The target was a bacterial response regulatory domain-containing protein.

Target sequence: MAIRVLLADDHEILRDGLSALLGRDKDIHVVGAASNGLEACELAKSLNPDVIVMDVSMPILNGIEATQKIMSEMPDMKIIALTMHREKFYVNGIKASGAKGYLLKDCAFDQLRNAIHTIANGDEYFENSLAVKV

Starting binder sequence: MSIKEIAKRLIKLLEQLVEENKDISEEAKEFAEKILEPLRKIRDKDDDDDDDDNYLFFLIQDAYFFQEKVEAEKEKRKNQ

This is the structural model for those sequences.
């Protein structure tokens, strides 16, 4: 069965491009796309995806806040934060929100696909040497 | 959706963004062309392969950064 993915990002190019590119993977089905953190929370409830790829820097409700809200209401949800920030303080905030993984927005596509599979399988995926090597 | 179709959509989105923001810097226009040129090559290829997915993702990331640059330049002009 395909992994049902919800994307949340406020940039149309990334949202559209990434949705289409992920949809080429037979193991991934993008079920929805949110343009802000509040919409991400709403779609998480209505679509019940297997994995959410969550942009941290969204308007209205940022991705850390959205992750906290989703995790409080849907504690089994699996969320990957997608961020530009390498700062330990910021990464610790992502972990504390309940996210099961994080990636840098300049990561390799194989890293994003691997993270989605890892998280769907019940494991954690936090930024490591693989993301840097690409 | 094929790699070619994705490239076509991205080209359309980027060209629209440039068209709607003709007053962006020459640096930003050059950045847009550095993204558009390889996308057009992907659009025009006769075959596809798995390595194009990785390269296309890189171009999508660059397109995101271009959009950020356009918005930043727009904000600068409003604060004059």
């Amino acid at each position: 069965m395909a992994i049902r993915v919800l994307l949340a990002d406020d940039h149309e190019i990334l949202r559209d491009g990434l949705s289409a590119l992920l949809g080429r993977d037979k193991d991934i089905h993008v079920v929805g796309a949110a343009s802000n953190g509040l919409e991400a929370c709403e779609l998480a409830k209505s679509l019940n995806p297997d994995v959410i790829v969550m942009d941290v820097s969204m308007p209205i409700l940022n991705g850390i806040e959205a992750t906290q809200k989703i995790m409080s209401e849907m504690p089994d949800m699996k969320i990957i934060a997608l961020t530009m920030h390498r700062e330990k303080f910021y990464v610790n905030g992502i972990k504390a929100s309940g996210a099961k993984g994080y990636l840098l927005k300049d990561c390799a596509f194989d890293q994003l696909r691997n993270a989605i599979h890892t998280i769907a399988n019940g494991d954690e995926y936090f930024e490591n040497s693989l993301a840097v090597k690409v | 959706m094929s790699i070619k179709e994705i490239a076509k959509r991205l080209i359309k989105l980027l060209e629209q963004l440039v068209e709607e923001n003709k007053d962006i810097s020459e640096e930003a226009k050059e950045f847009a062309e550095k993204i558009l040129e390889p996308l057009r090559k992907i659009r025009d290829k006769d075959d596809d392969d798995d390595d194009d997915d990785n390269y296309l993702f890189f171009l999508i990331q660059d397109a995101y950064f271009f959009q950020e640059k356009v918005e930043a330049e727009k904000e600068k002009r409003k604060n004059q």

All structures and effects described here were predicted by computation, not measured, and real binding may differ.

## Mutant 1: A63G+Q67E

As a result of A63G+Q67E, predicted affinity increased. Both edits lay in binder helix 3. Glu67 kept the glutamine's contact with target His11 and added hydrogen bonds to the backbone of target Glu12 and Ile13. Those residues begin a helix, where exposed backbone NH groups suit a carboxylate. Gly63 gave up most of the alanine's contact with target Ile13, so Glu67 seemed the likelier contributor. Both edits entered the parent sequence.

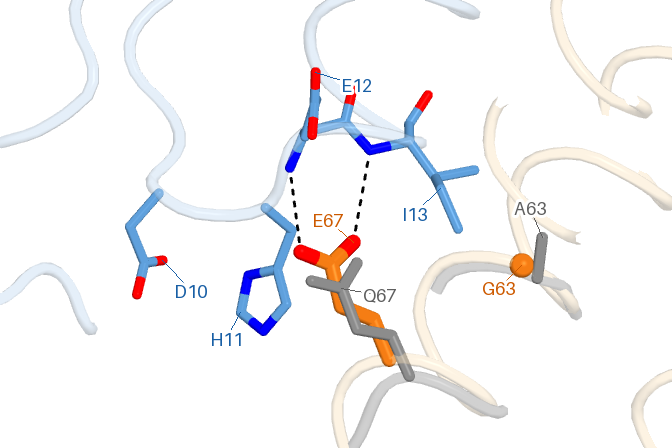
Q67E and A63G near target His11, Glu12 and Ile13, with old side chains in gray, new ones in orange and target residues in blue. Here and below, any dashes link polar atoms that lie close in one sampled model; a bond that most other predictions lack is treated as absent in the text.

## Mutant 2: F57L+E68G

According to the structural model, F57L+E68G decreased binding. In helix 3, Phe57 had reached target Leu18, Leu21, Cys107, Ala108, Phe109 and Leu112, whereas leucine reached only Leu21 and Phe109, probably underfilling this hydrophobic pocket. Gly68 also lost the glutamate's hydrogen bond to target His11. The parent sequence was kept.

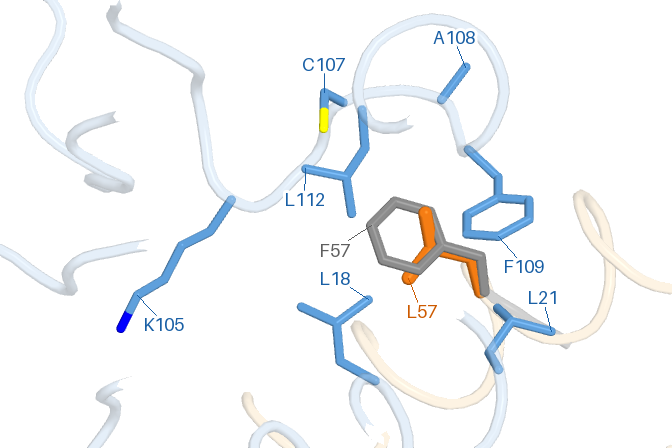
F57L beside target Leu18, Leu21, Cys107, Phe109 and Leu112.

## Mutant 3: S2G+L56V+I60V

For binding to the target, S2G+L56V+I60V was predicted to be neutral. In helix 3, the shorter Val60 still met target Leu14 and Gly17 but lost Leu21, while Val56 settled against Leu21, which Leu56 had only grazed. One change may have offset the other. Binder position 2 merely brushed target Arg24 either way. The edits were dropped.

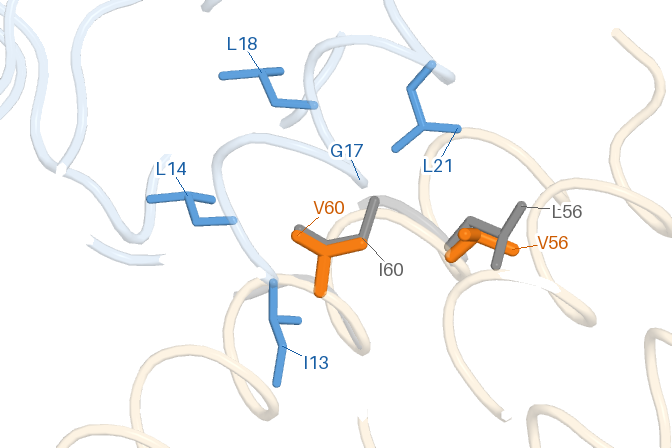
I60V and L56V near target Leu14, Gly17 and Leu21.

## Mutant 4: S2A+L13H+F65M

With S2A+L13H+F65M, predicted affinity fell. In binder helix 1, His13 retained the leucine's contacts with target Glu12 and Ile13 but lost Asp16. Met65, in helix 3, lost the phenylalanine's contact with target Met84, and Ala2 stayed peripheral. The rigid histidine ring may have fitted poorly, though its effect was not isolated. The parent sequence stood.

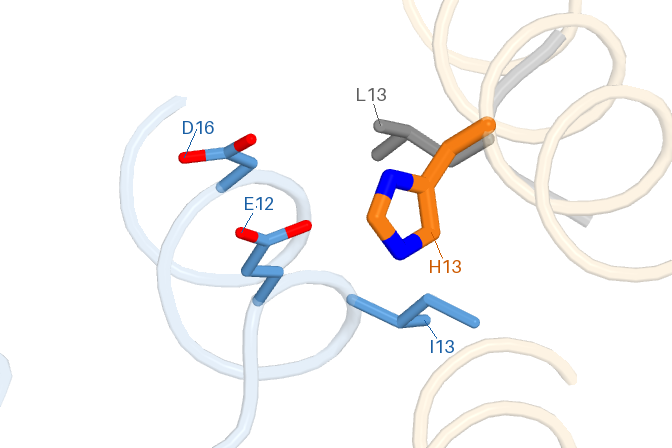
L13H beside target Glu12, Ile13 and Asp16.

## Mutant 5: I6Y+L10S+G63L

In the model, I6Y+L10S+G63L left binding about the same. Binder Ile6 had rested on target Ala20, Leu21 and Arg24. Tyrosine lay instead along Ile13, Asp16 and Gly17, hydrogen bonding to the Ile13 backbone, while binder Ile3 took over Ala20 and Leu21. Ser10 lost the leucine's faint contacts, and Leu63 leaned on target Ile13. Helix 1 apparently traded one set of contacts for a comparable one. None of the edits was kept.

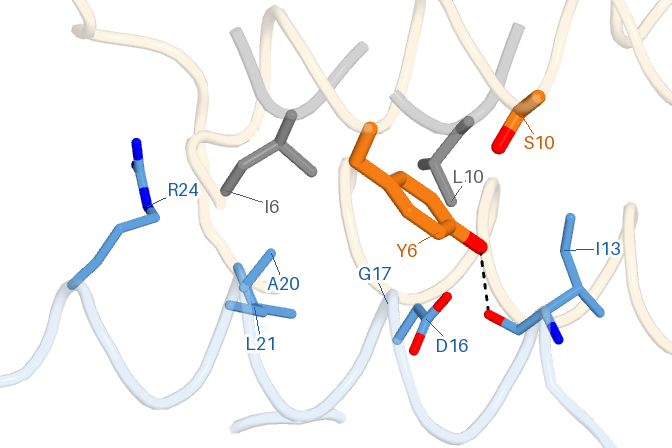
I6Y and L10S along the target stretch from Ile13 to Arg24.

## Mutant 6: L14A+E67K

For predicted binding, L14A+E67K was strongly detrimental. Lys67 still touched target His11 but lost the hydrogen bonds to the Glu12 and Ile13 backbone. Lysine cannot accept such bonds, and its positive charge suits the start of a helix poorly. In binder helix 1, Ala14 also surrendered most of the leucine's contact with target Ile13. The parent sequence was unchanged.

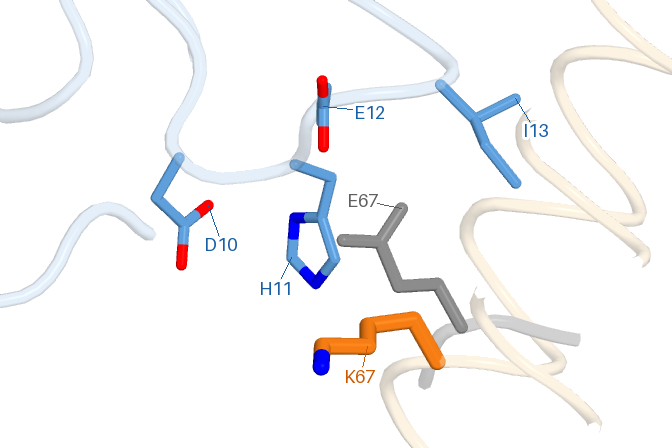
E67K near target Asp10, His11, Glu12 and Ile13.

## Mutant 7: M1H+L56F+E68D

As a result of M1H+L56F+E68D, predicted affinity dropped sharply. At the binder's N-terminus, His1 met target Ala20, and the backbone hydrogen bond from Met1 to target Arg24 disappeared. The shorter Asp68 no longer reached target His11. Phe56 gained contact with target Leu21, but binder Ile6 lost both Leu21 and Arg24, suggesting that the ring might have displaced helix 1. The mutant was discarded.

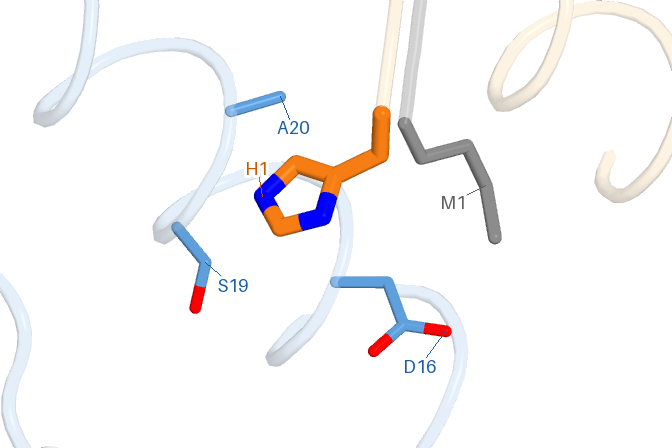
M1H near target Asp16, Ser19 and Ala20, with the old binder laid onto the new pose.

## Mutant 8: L13N+E67K

The structural model indicated that L13N+E67K weakened binding. Lys67 again lacked the glutamate's backbone hydrogen bonds and this time only skimmed target Ile13. Binder Asn13 kept none of the leucine's contacts with target Glu12, Ile13 and Asp16. A second setback with lysine supported a role for Glu67, although both came with another edit. The parent sequence stayed.

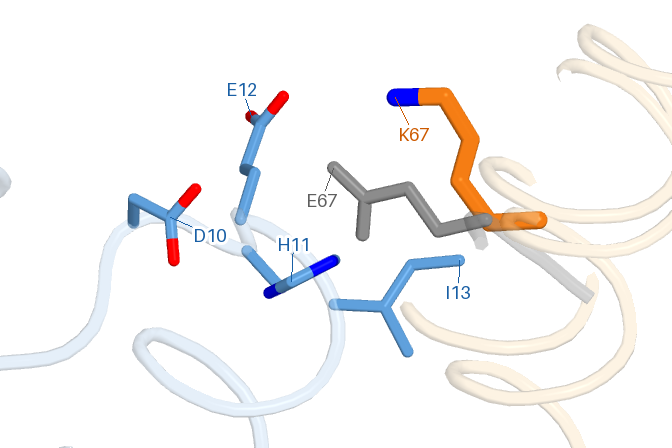
E67K beside the target stretch from Asp10 to Ile13.

## Mutant 9: E67F+E68Q

For binding to the target, E67F+E68Q was predicted to be detrimental. Gln68 preserved the hydrogen bond to target His11. Phe67 made little contact with His11 and had no means of accepting hydrogen bonds from the target's Glu12 and Ile13 backbone, making it the more plausible cause. Neither edit was retained.

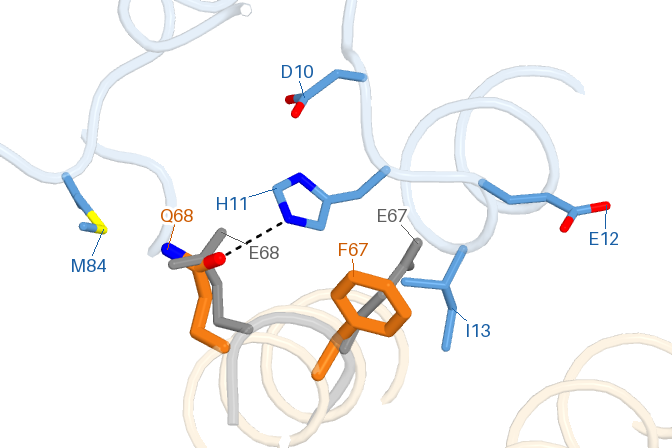
E67F and E68Q near target His11, Glu12, Ile13 and Met84.

## Mutant 10: L13Q+Y64S

With L13Q+Y64S, predicted affinity rose. Binder Gln13 stayed against target Ile13 and hydrogen bonded to Asp16, which leucine could only touch. Its length and flexibility may have allowed what histidine and asparagine had not. In helix 3, Ser64 kept the tyrosine's contacts with target His11 and Leu14 but lost Lys105.

Elsewhere, binder Asn54 gained hydrogen bonds to target Asp110, though similar bonds had appeared in poorer mutants, and binder Glu68 lost its hydrogen bond to His11. The two edits could not be credited separately, and both joined the parent sequence.

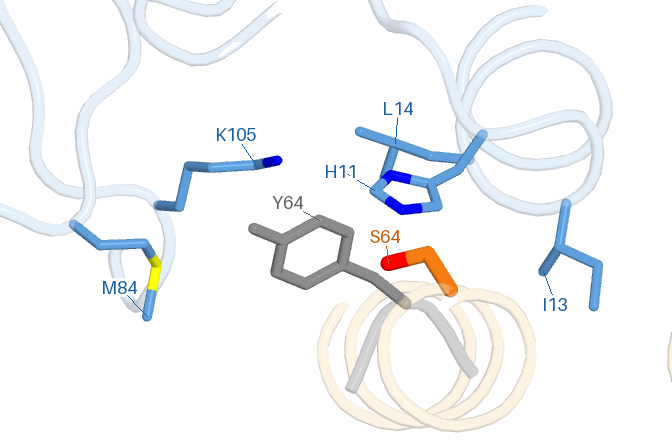
Y64S near target His11, Leu14 and Lys105.

## Mutant 11: V18L+D53G+E68A

According to the structural model, V18L+D53G+E68A left binding essentially unaffected. In helix 3, Gly53 lost the aspartate's salt bridge to target Arg24 and most of its contact with Leu21 and Phe109. Ala68 still touched target His11, and binder position 18 remained off the interface. The salt bridge seemed dispensable, perhaps because water competes well for exposed charges. The edits were not carried forward.

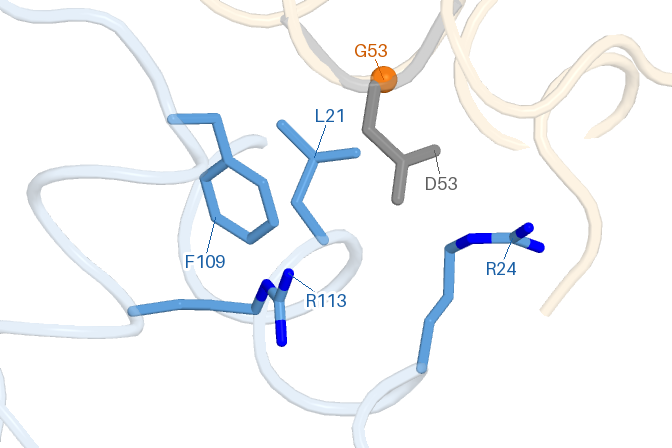
D53G near target Leu21, Arg24 and Phe109.

## Mutant 12: R9K+D53N

For predicted binding, R9K+D53N was neutral. Asn53 kept the contacts with target Leu21 and Phe109 and replaced the Arg24 salt bridge with a hydrogen bond, again suggesting that this charge was optional. In helix 1, Lys9 lay against target Asp16, which the arginine had only grazed. The parent sequence was retained.

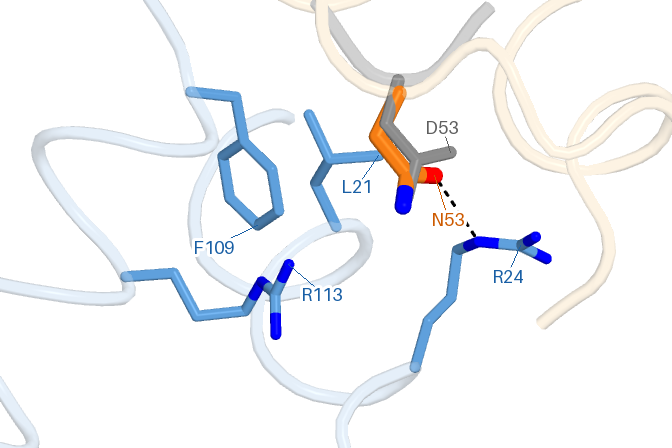
D53N beside target Leu21, Arg24 and Phe109.

## Mutant 13: I3M+Q61K+E68A

After I3M+Q61K+E68A, predicted affinity held. Gln61, in helix 3, had only brushed the target loop from Lys105 to Cys107, whereas Lys61 hydrogen bonded to its backbone, as suits an amine facing carbonyls. Binder Met3 touched target Arg24 as isoleucine had, and Ala68 had little contact with target His11. The new bonds brought no clear net gain, and the edits were dropped.

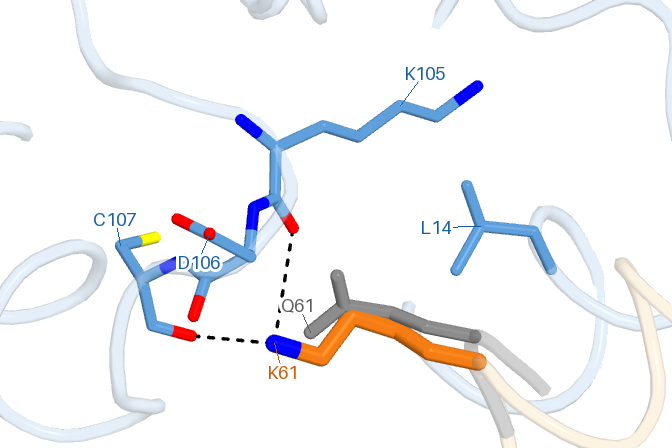
Q61K beside target Lys105, Asp106 and Cys107.

## Mutant 14: E67T+E68Q

In the model, E67T+E68Q decreased binding. Both new residues touched target His11, but Thr67 lost the contact with Ile13 and the backbone hydrogen bonds to Glu12 and Ile13, probably for lack of reach and charge. Glu67 had sat near the like-charged side chain of target Glu12, but relieving that repulsion apparently did not compensate. The parent sequence stood.

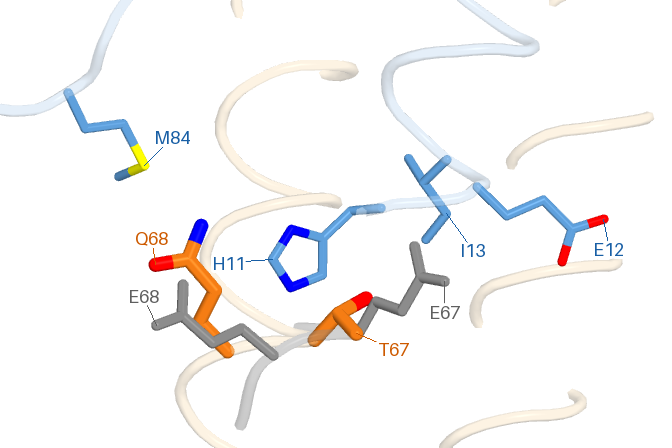
E67T and E68Q near target His11, Glu12 and Ile13.

## Mutant 15: L56F+S64L

For binding to the target, L56F+S64L was predicted to be highly detrimental. Locally, contact grew: Phe56 pressed against target Leu21, and Leu64 added target Ile13 to the serine's His11 and Leu14. However, binder Ile6 lost Leu21 and Arg24, and binder Met1 lost its hydrogen bond to Arg24. The same losses had accompanied L56F in mutant 7, pointing to crowding by the ring, although Leu64 may have contributed. Both edits were discarded.

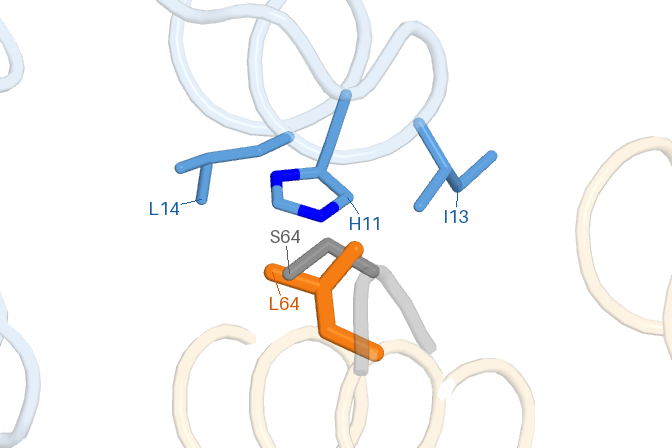
S64L against target His11, Ile13 and Leu14.

## Mutant 16: I3V+S64N

With I3V+S64N, predicted affinity barely moved. Binder Val3 kept the contact with target Arg24, and Asn64 met target His11 and Leu14 as serine had, so another compact polar residue seemed acceptable there. Binder Glu71 gained a hydrogen bond to His11, while binder Ile60 lost target Leu21. The parent sequence was kept.

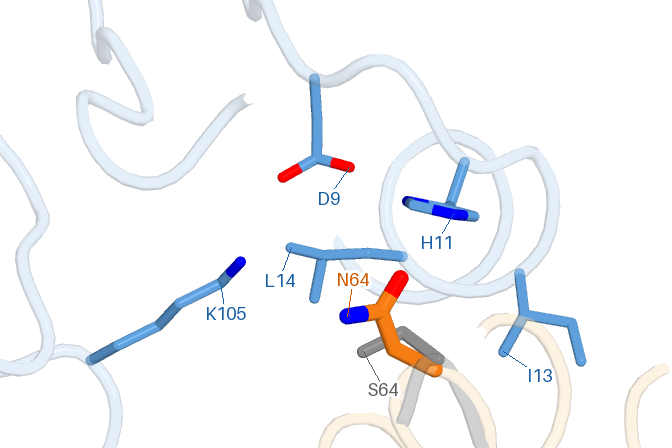
S64N near target His11, Ile13 and Leu14.

## Mutant 17: I6F+I60V

According to the structural model, I6F+I60V reduced binding. Binder Phe6 kept target Ala20 and Leu21 but exchanged Arg24 for Gly17, and Val60 again fell short of target Leu21. Both I60V and an aromatic residue at position 6 had appeared in neutral mutants, so the contacts did not clearly explain this decline. Neither edit was kept.

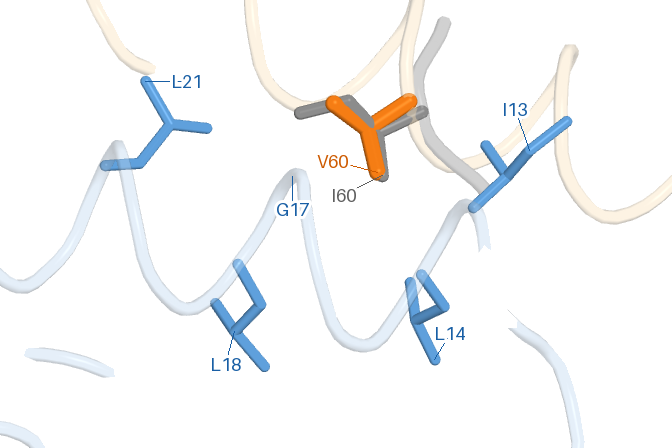
I60V near target Ile13, Leu14, Gly17 and Leu21.

## Mutant 18: K29R+L56M+F65E

For predicted binding, K29R+L56M+F65E was beneficial. Met56 made firmer contact with target Leu21 than leucine had, perhaps because its flexible chain fitted where a ring did not. Binder Ile6 lost target Arg24 but kept Leu21, and binder Ser64 gained a hydrogen bond to target His11. Positions 29 (helix 2) and 65 (helix 3) had no lasting target contact before or after, though indirect effects remained possible. All three edits were adopted.

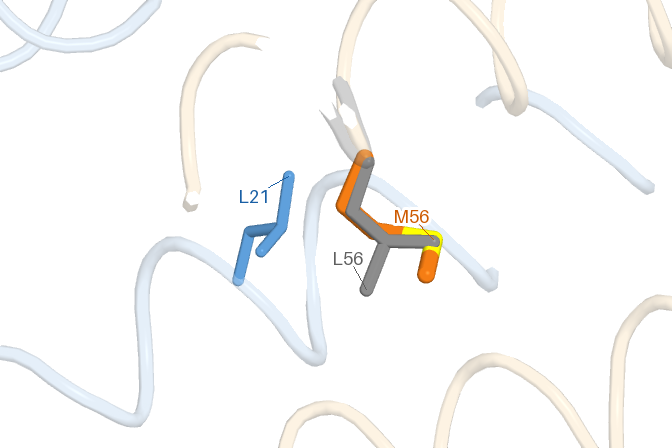
L56M beside target Leu21.

## What the predictions favored

Mutant 18 was the best design overall, with a confidently modelled interface and far better predicted binding than the starting binder. It carried L13Q+K29R+L56M+A63G+Y64S+F65E+Q67E.

Final binder sequence: MSIKEIAKRLIKQLEQLVEENKDISEEAREFAEKILEPLRKIRDKDDDDDDDDNYMFFLIQDGSEFEEKVEAEKEKRKNQ

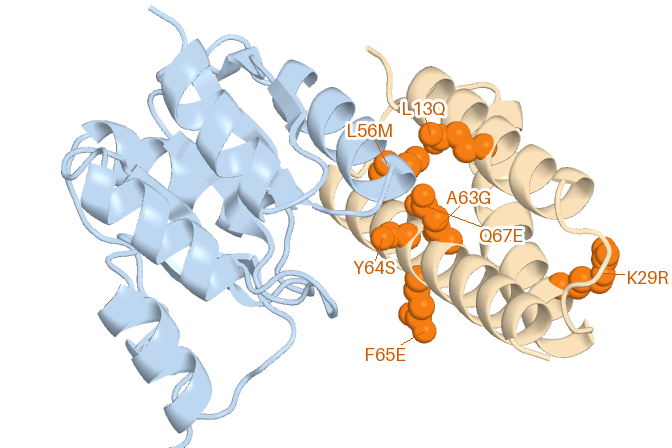
The final complex, with the target in pale blue, the binder in pale orange and side chains that differ from the start as orange spheres.

The predictions favored a hydrophobic center on binder helix 3: a large aromatic Phe57 among target Leu18, Leu21, Cys107 and Phe109, Ile60 over target Ile13, Leu14, Gly17 and Leu21, and a flexible Met56 against Leu21. From helix 1, binder Ile6 covered target Ala20 and Leu21.

Around that center, they favored polar side chains of the right reach. The best supported was binder Glu67, accepting hydrogen bonds from the backbone of target Glu12 and Ile13. Binder Gln13 paired with target Asp16, and a compact polar residue at binder position 64 suited target His11. Binder positions 3, 9, 53, 61 and 68 appeared more tolerant.

The predictions argued against replacing Glu67, shrinking Phe57, placing phenylalanine at position 56, or using histidine or asparagine at position 13, although each of these changes was tested only alongside other edits.